Client: The target is a bacterial SCP domain-containing protein: MLDLTNAARAQGRTCGATAYAAAPALTLNTQLGQAAQGHAADMAAQNYFSHTSKDGRTAGQRIAAAGYAYRTWGENIIAGQPTAQAAVDGWLKSEGHCKNIMNPNFRELGVGYAYKSGTEFGHYWVQNLGTR

The starting minibinder is: DELEEFEKELEENVDPDTAKIIRKLVERFLKKAKNYDEEEKEKEMVKVIDKLYLLIFGSDVPPPEDPESKRKKYVSFAKFMAKFLKRLLKENQ

Co-folded model of the target and the binder:
Amino acid sequence: MLDLTNAARAQGRTCGATAYAAAPALTLNTQLGQAAQGHAADMAAQNYFSHTSKDGRTAGQRIAAAGYAYRTWGENIIAGQPTAQAAVDGWLKSEGHCKNIMNPNFRELGVGYAYKSGTEFGHYWVQNLGTR
Amino acid sequence: DELEEFEKELEENVDPDTAKIIRKLVERFLKKAKNYDEEEKEKEMVKVIDKLYLLIFGSDVPPPEDPESKRKKYVSFAKFMAKFLKRLLKENQ
């Protein structure tokens, strides 16, 4: 996920009608990763797909609860894609998700993935982006 | 057939894997809705529309400067999808 996200950021691209220059490479952050993995696991375990978790928390609240003192954050979610490449490709085709990936203000990345047979989508992906 | 044309149009606007996921989501809705009354159909349709929106457009950031623009985009999408799904229900009954 990190390498795929950074490969996308390394080139200028257009998200919808908005052109983005190449952005600096992201680095992994453990706290963003804990928030992302917790949300992916929760969506799979409880069979739902939403930015708002079942306990009522937003992405920012999950990120803060993991100890990440954000200046700002972003979250991309997608479900059903069986590989990280398919998830990133899906986000890049979507204007809002693409804008999150290409935002030059984000410096750190956390990734979450869960699979559970019998859920609506099976595969659940979470990408948390942040700046401190 | 109409689902195949819908998936083809989606592939012009989303990646092929997302288009297939959306098709499966719509197919499940159509199968379930055959056994529901009108109130249950509406409730289930709203759930499907929310998931479609998240798959196609959904990203999350701290509150933007113009949350009204974000709401209008959702409402426009939801109105379009509601008409489309209702048409599919009639044609598959």

Consultant: All structures and outcomes here are computed, so any statement about binding is a prediction rather than a measurement.

Client: What happens on mutating the binder's aspartate 15 to glycine and valine 61 to leucine?

Consultant: The modelled interface deteriorates. Both sit in loops. Leu61 rests against target Asn100, but Gly15 has no side chain to continue the packing on target Asp89 and Gly90, which may outweigh that gain.

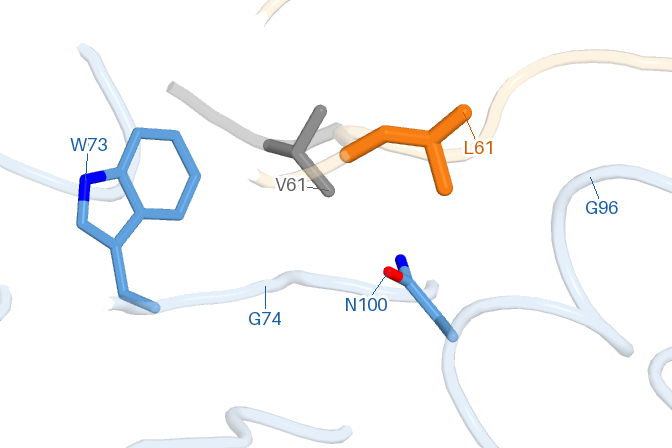
Valine 61 to leucine near target Trp73 and Asn100, with the old side chain gray, the new orange and the target blue. Dashes in these pictures mark polar contacts in a single prediction; the text goes by what most predictions agree on, which may be fewer bonds.

Client: What about threonine 18 to asparagine, isoleucine 21 to histidine, glycine 58 to histidine and proline 62 to isoleucine?

Consultant: This variant ranks far lower, with no reliable binding arrangement. The original residues hydrogen-bond to target Gln81 (Thr18) and His97 (Gly58), and cover target Phe121 (Ile21) and Trp73 (Pro62). No single mutation can be blamed.

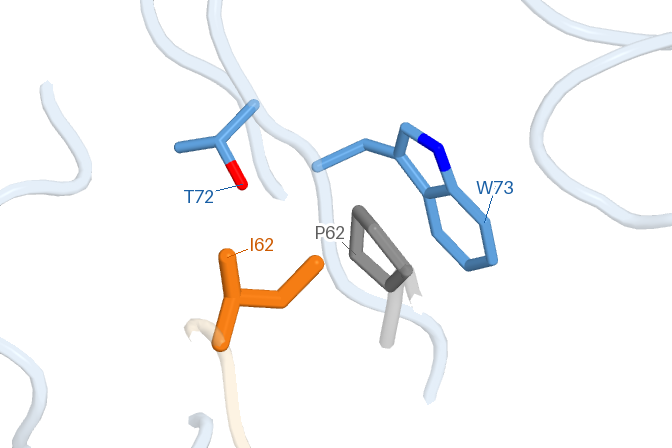
Proline 62 to isoleucine, overlaid on the parent's pose, beside target Thr72 and Trp73.

Client: And leucine 54 to isoleucine with serine 59 to arginine?

Consultant: These are predicted to boost binding, and the variant becomes the parent sequence. In helix 3, Ile54 keeps target Phe49, adds His51 and Ile77, and makes a backbone hydrogen bond to His97. Arg59 loses serine's bond to target Gly96, so the better-seated isoleucine is the likelier contributor.

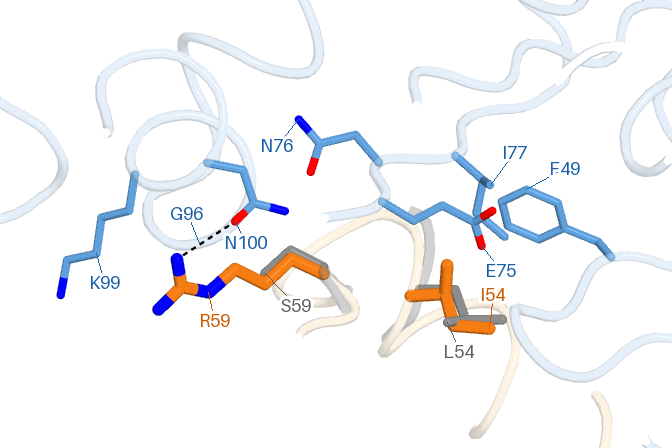
Leucine 54 to isoleucine and serine 59 to arginine, with target Phe49, Glu75 and Ile77.

Client: Aspartate 15 to serine, asparagine 35 to lysine, lysine 51 to glutamine and proline 62 to asparagine?

Consultant: They are expected to hurt badly, and the complex cannot be placed with confidence. Glutamine cannot retain Lys51's salt bridge to target Glu120, and asparagine is a polar substitute for proline against target Trp73. Either might matter.

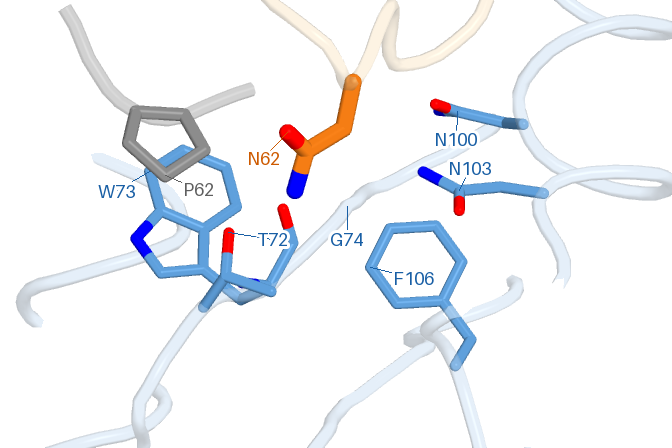
Proline 62 to asparagine, superimposed on the parent's pose, near target Trp73 and Asn100.

Client: How do leucine 25 to isoleucine and phenylalanine 57 to valine fare?

Consultant: The variant ranks lower. Position 25 still meets target Phe121, and position 57 still skims target Ser94, Gly96 and His97, so the contacts leave this unexplained.

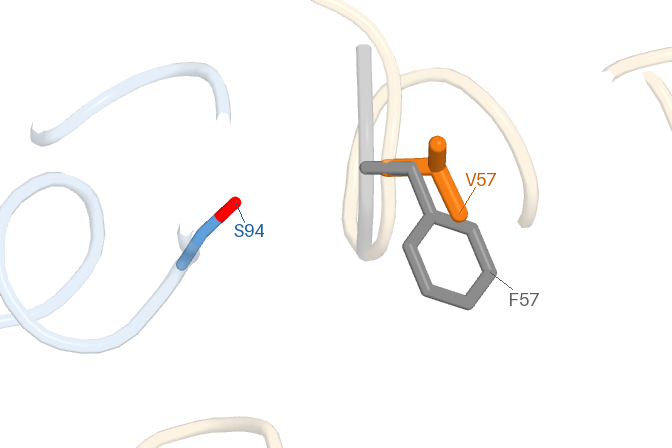
Phenylalanine 57 to valine beside target Ser94.

Client: Glycine 58 to serine with arginine 59 to methionine?

Consultant: That pair is predicted to diminish binding, although Ser58's backbone bonds to target His97 and Met59 lies against target Gly96, His97 and Asn100. Binder Asp15 leaves target Lys93, and the loop may miss glycine's flexibility.

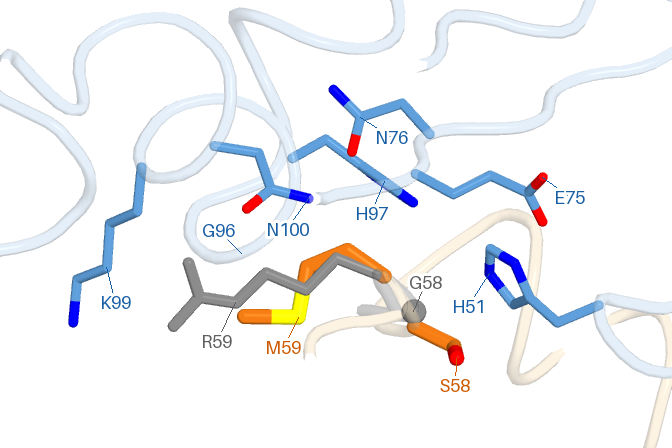
Glycine 58 to serine and arginine 59 to methionine, near target Gly96, His97 and Asn100.

Client: What of lysine 32 to arginine and arginine 59 to glycine?

Consultant: The modelled interface improves, making this the parent sequence. Arg32, in helix 2, just reaches target Glu120. Gly59 trades glancing contacts for a backbone hydrogen bond to target His97, and neighboring Asp60 gains one to target Asn100. Glycine plausibly lets the loop settle closer.

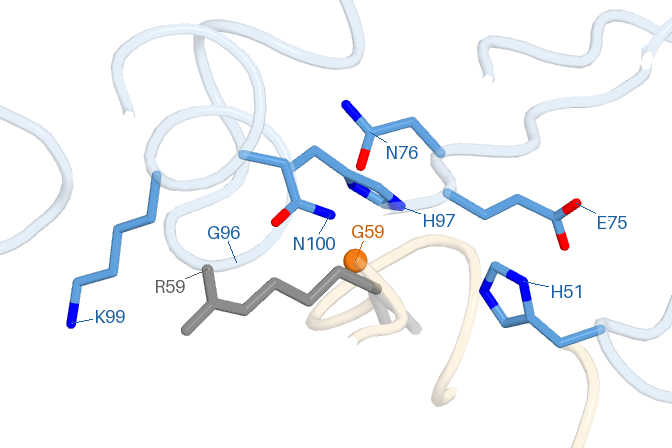
Arginine 59 to glycine, with target Glu75, His97 and Asn100.

Client: Isoleucine 54 to aspartate and phenylalanine 57 to arginine?

Consultant: The variant ranks much lower. Asp54 gives up packing on target Phe49, Ser50, His51 and Ile77, while Arg57 makes no lasting contact. A charge probably suits that largely nonpolar patch poorly.

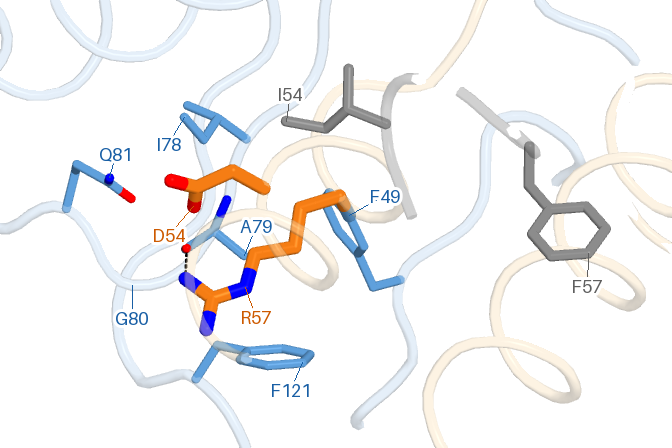
Isoleucine 54 to aspartate and phenylalanine 57 to arginine, with the old binder overlaid on the new pose, near target Phe49, Ile78 and Phe121.

Client: Suppose we mutate valine 14 to alanine, aspartate 15 to glutamate, arginine 28 to lysine and glycine 58 to alanine.

Consultant: Predicted binding is sharply diminished. Glu15 shifts from target Lys93 toward Asp89, a like charge, and Lys28 loses arginine's salt bridge to target Glu120. Ala58's new backbone bonds to target His51 and His97 apparently cannot compensate.

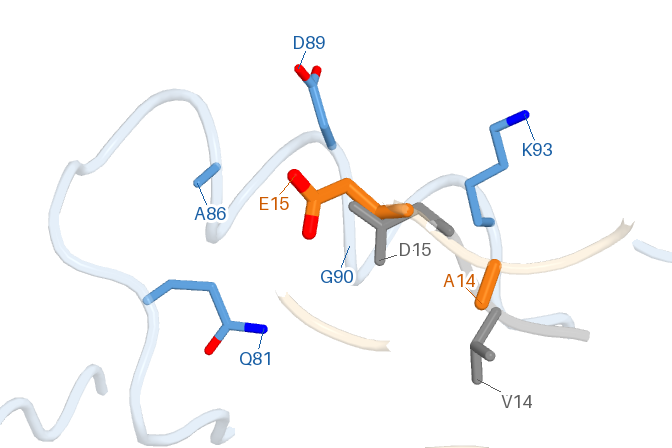
Valine 14 to alanine and aspartate 15 to glutamate, near target Ala86, Asp89 and Lys93.

Client: Glutamate 11 to histidine, isoleucine 54 to valine, glycine 59 to leucine and aspartate 60 to asparagine?

Consultant: The modelled interface deteriorates greatly. Val54 keeps most of isoleucine's contacts, but the loop comes loose, a likelier cause. Leu59 loses the bond to target His97, and Asn60 loses packing on target His51 and Trp73 and backbone bonds to Glu75 and Asn100.

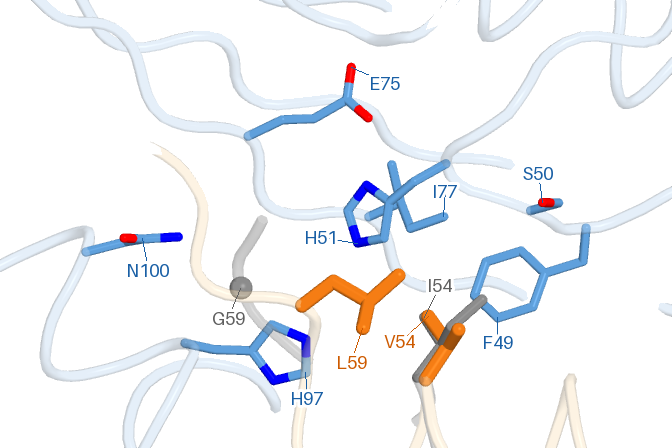
Isoleucine 54 to valine and glycine 59 to leucine, with target Phe49, His51 and His97.

Client: And aspartate 15 to threonine, aspartate 17 to glutamate, valine 26 to isoleucine and lysine 51 to serine?

Consultant: These are expected to help, and they carry forward into the parent sequence. Uncharged Thr15 nestles against both target Asp89 and Lys93. Ser51 surrenders the salt bridge to target Glu120, but Arg32 forms one, and binder Leu55 gains target Ile78. Glu17 only grazes the target and Ile26 stays clear; the credit cannot be divided.

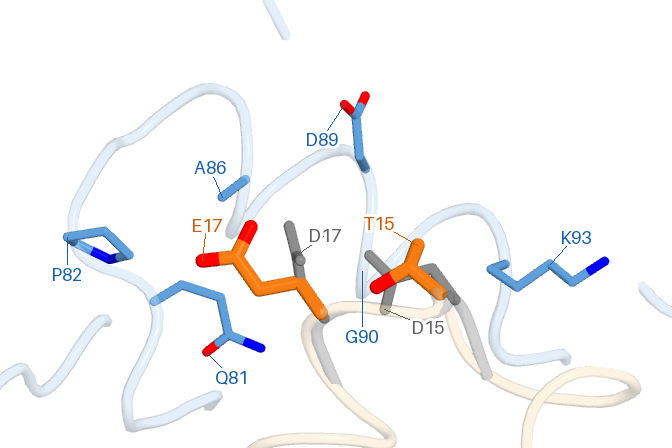
Aspartate 15 to threonine and aspartate 17 to glutamate, near target Gln81, Asp89 and Lys93.

Client: Threonine 15 to aspartate, leucine 30 to valine, serine 51 to glutamate and glycine 58 to serine?

Consultant: This variant ranks far lower. Asp15 loses threonine's packing, binder Leu55 leaves target Ile78, and Asp60's bond to target Asn100 disappears. Glu51 touches target Phe49 and Phe121, but may bring an unwelcome negative charge near Glu120.

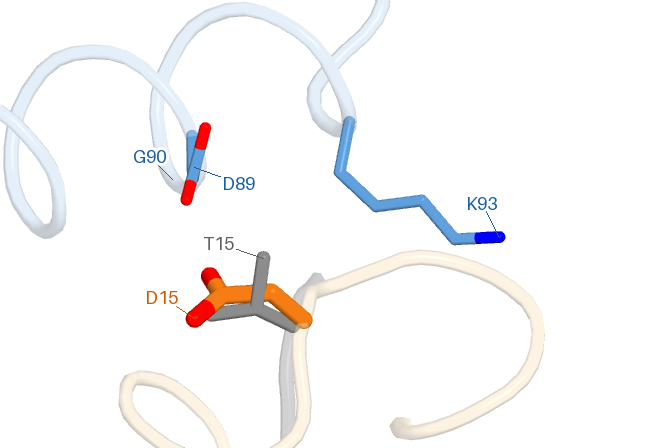
Threonine 15 to aspartate beside target Asp89, Gly90 and Lys93.

Client: What about isoleucine 21 to proline, arginine 28 to lysine, serine 51 to asparagine and leucine 55 to glutamate?

Consultant: They are expected to hurt severely, leaving no dependable model of the complex. Proline could disrupt helix 2, and glutamate puts a charge where Leu55 covers target Phe49, Ile78 and Phe121.

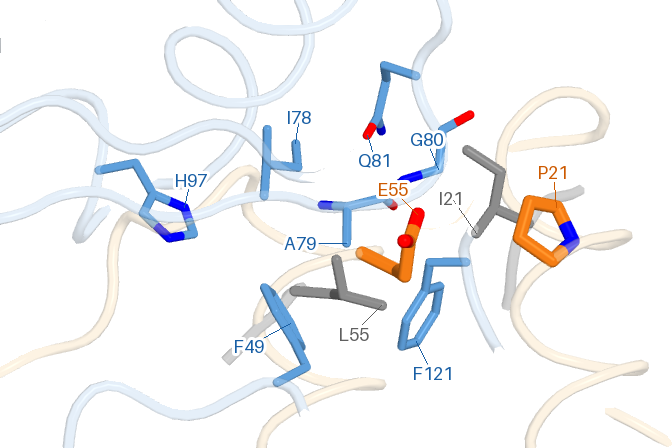
Isoleucine 21 to proline and leucine 55 to glutamate, overlaid on the parent's pose, near target Phe49, Ile78 and Phe121.

Client: Asparagine 13 to histidine with leucine 25 to alanine?

Consultant: The ranking hardly moves, so the parent sequence stays. Ala25 loses target Glu120 but still meets Phe121, suggesting that bulk is dispensable here.

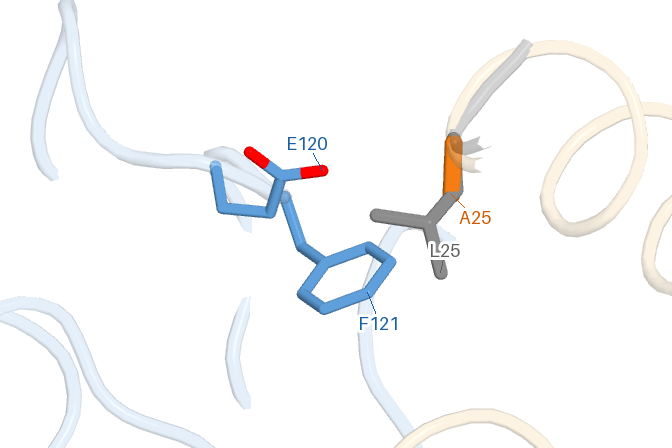
Leucine 25 to alanine beside target Glu120 and Phe121.

Client: Asparagine 13 to histidine with serine 69 to lysine?

Consultant: Predicted binding is about the same, and neither is kept. His13, like asparagine, only brushes target Lys93 and Ser94, and Lys69 stays off the target, though binder Asp60 loses its bond to target Asn100.

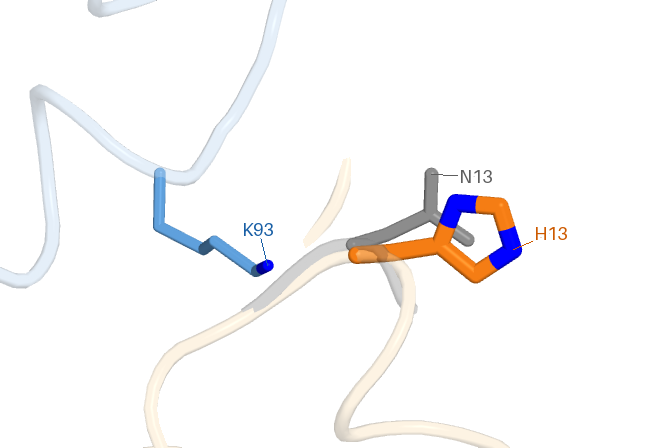
Asparagine 13 to histidine near target Lys93.

Client: Leucine 25 to alanine with valine 61 to asparagine?

Consultant: The modelled interface holds steady, leaving the parent sequence in place. Asn61 adds a hydrogen bond to target Asn100, perhaps offset by Ala25 leaving target Glu120 and Ile54 leaving target Ser50.

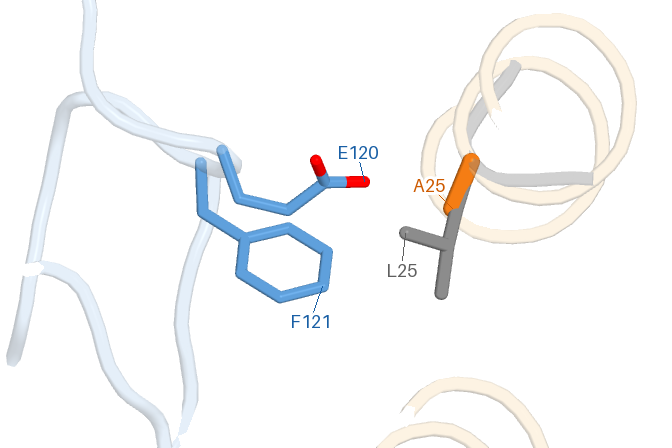
Leucine 25 to alanine, with target Glu120 and Phe121.

Client: Asparagine 13 to histidine with valine 46 to leucine?

Consultant: It ranks level with the parent sequence, which is retained. His13 remains peripheral, and position 46 has no stable target contact with either side chain.

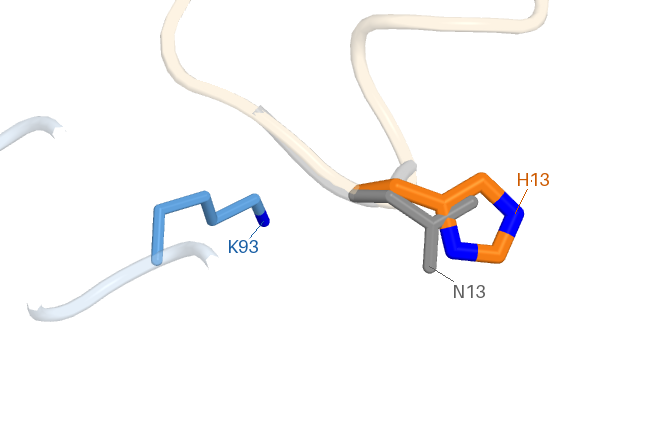
Asparagine 13 to histidine beside target Lys93.

Client: Which design ranks highest overall?

Consultant: The current parent sequence, which has a confidently predicted interface and ranks far above the start: DELEEFEKELEENVTPETAKIIRKLIERFLKRAKNYDEEEKEKEMVKVIDSLYILIFGGDVPPPEDPESKRKKYVSFAKFMAKFLKRLLKENQ

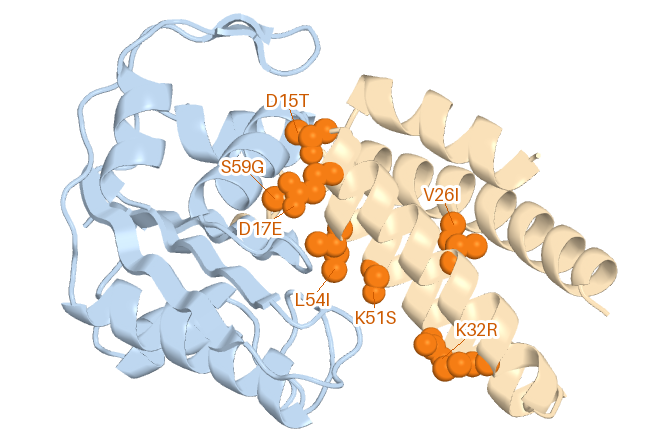
The final complex, target pale blue and binder pale orange, with side chains that differ from the start as orange spheres.

Client: What does this target want from a binder?

Consultant: The predictions favor nonpolar binder residues, Ile21, Ile54 and Leu55, over target Phe49, Ile77, Ile78 and Phe121, with leucine or alanine at 25. Around them, they favor Arg28 and Arg32 pairing with target Glu120, Thr18 bonding to target Gln81, and Thr15 against target Asp89 and Lys93.

They also favor backbone hydrogen bonds from binder Ile54 and Gly59 to target His97, Ile56 to target Ser94, and Asp60 to target Glu75 and Asn100, with Pro62 on target Trp73.

They argue against charges at binder positions 54 and 55, proline at 21, lysine at 28, and replacing Gly58 or Pro62. Those mutations all come in combination with others, so each warning is an inference.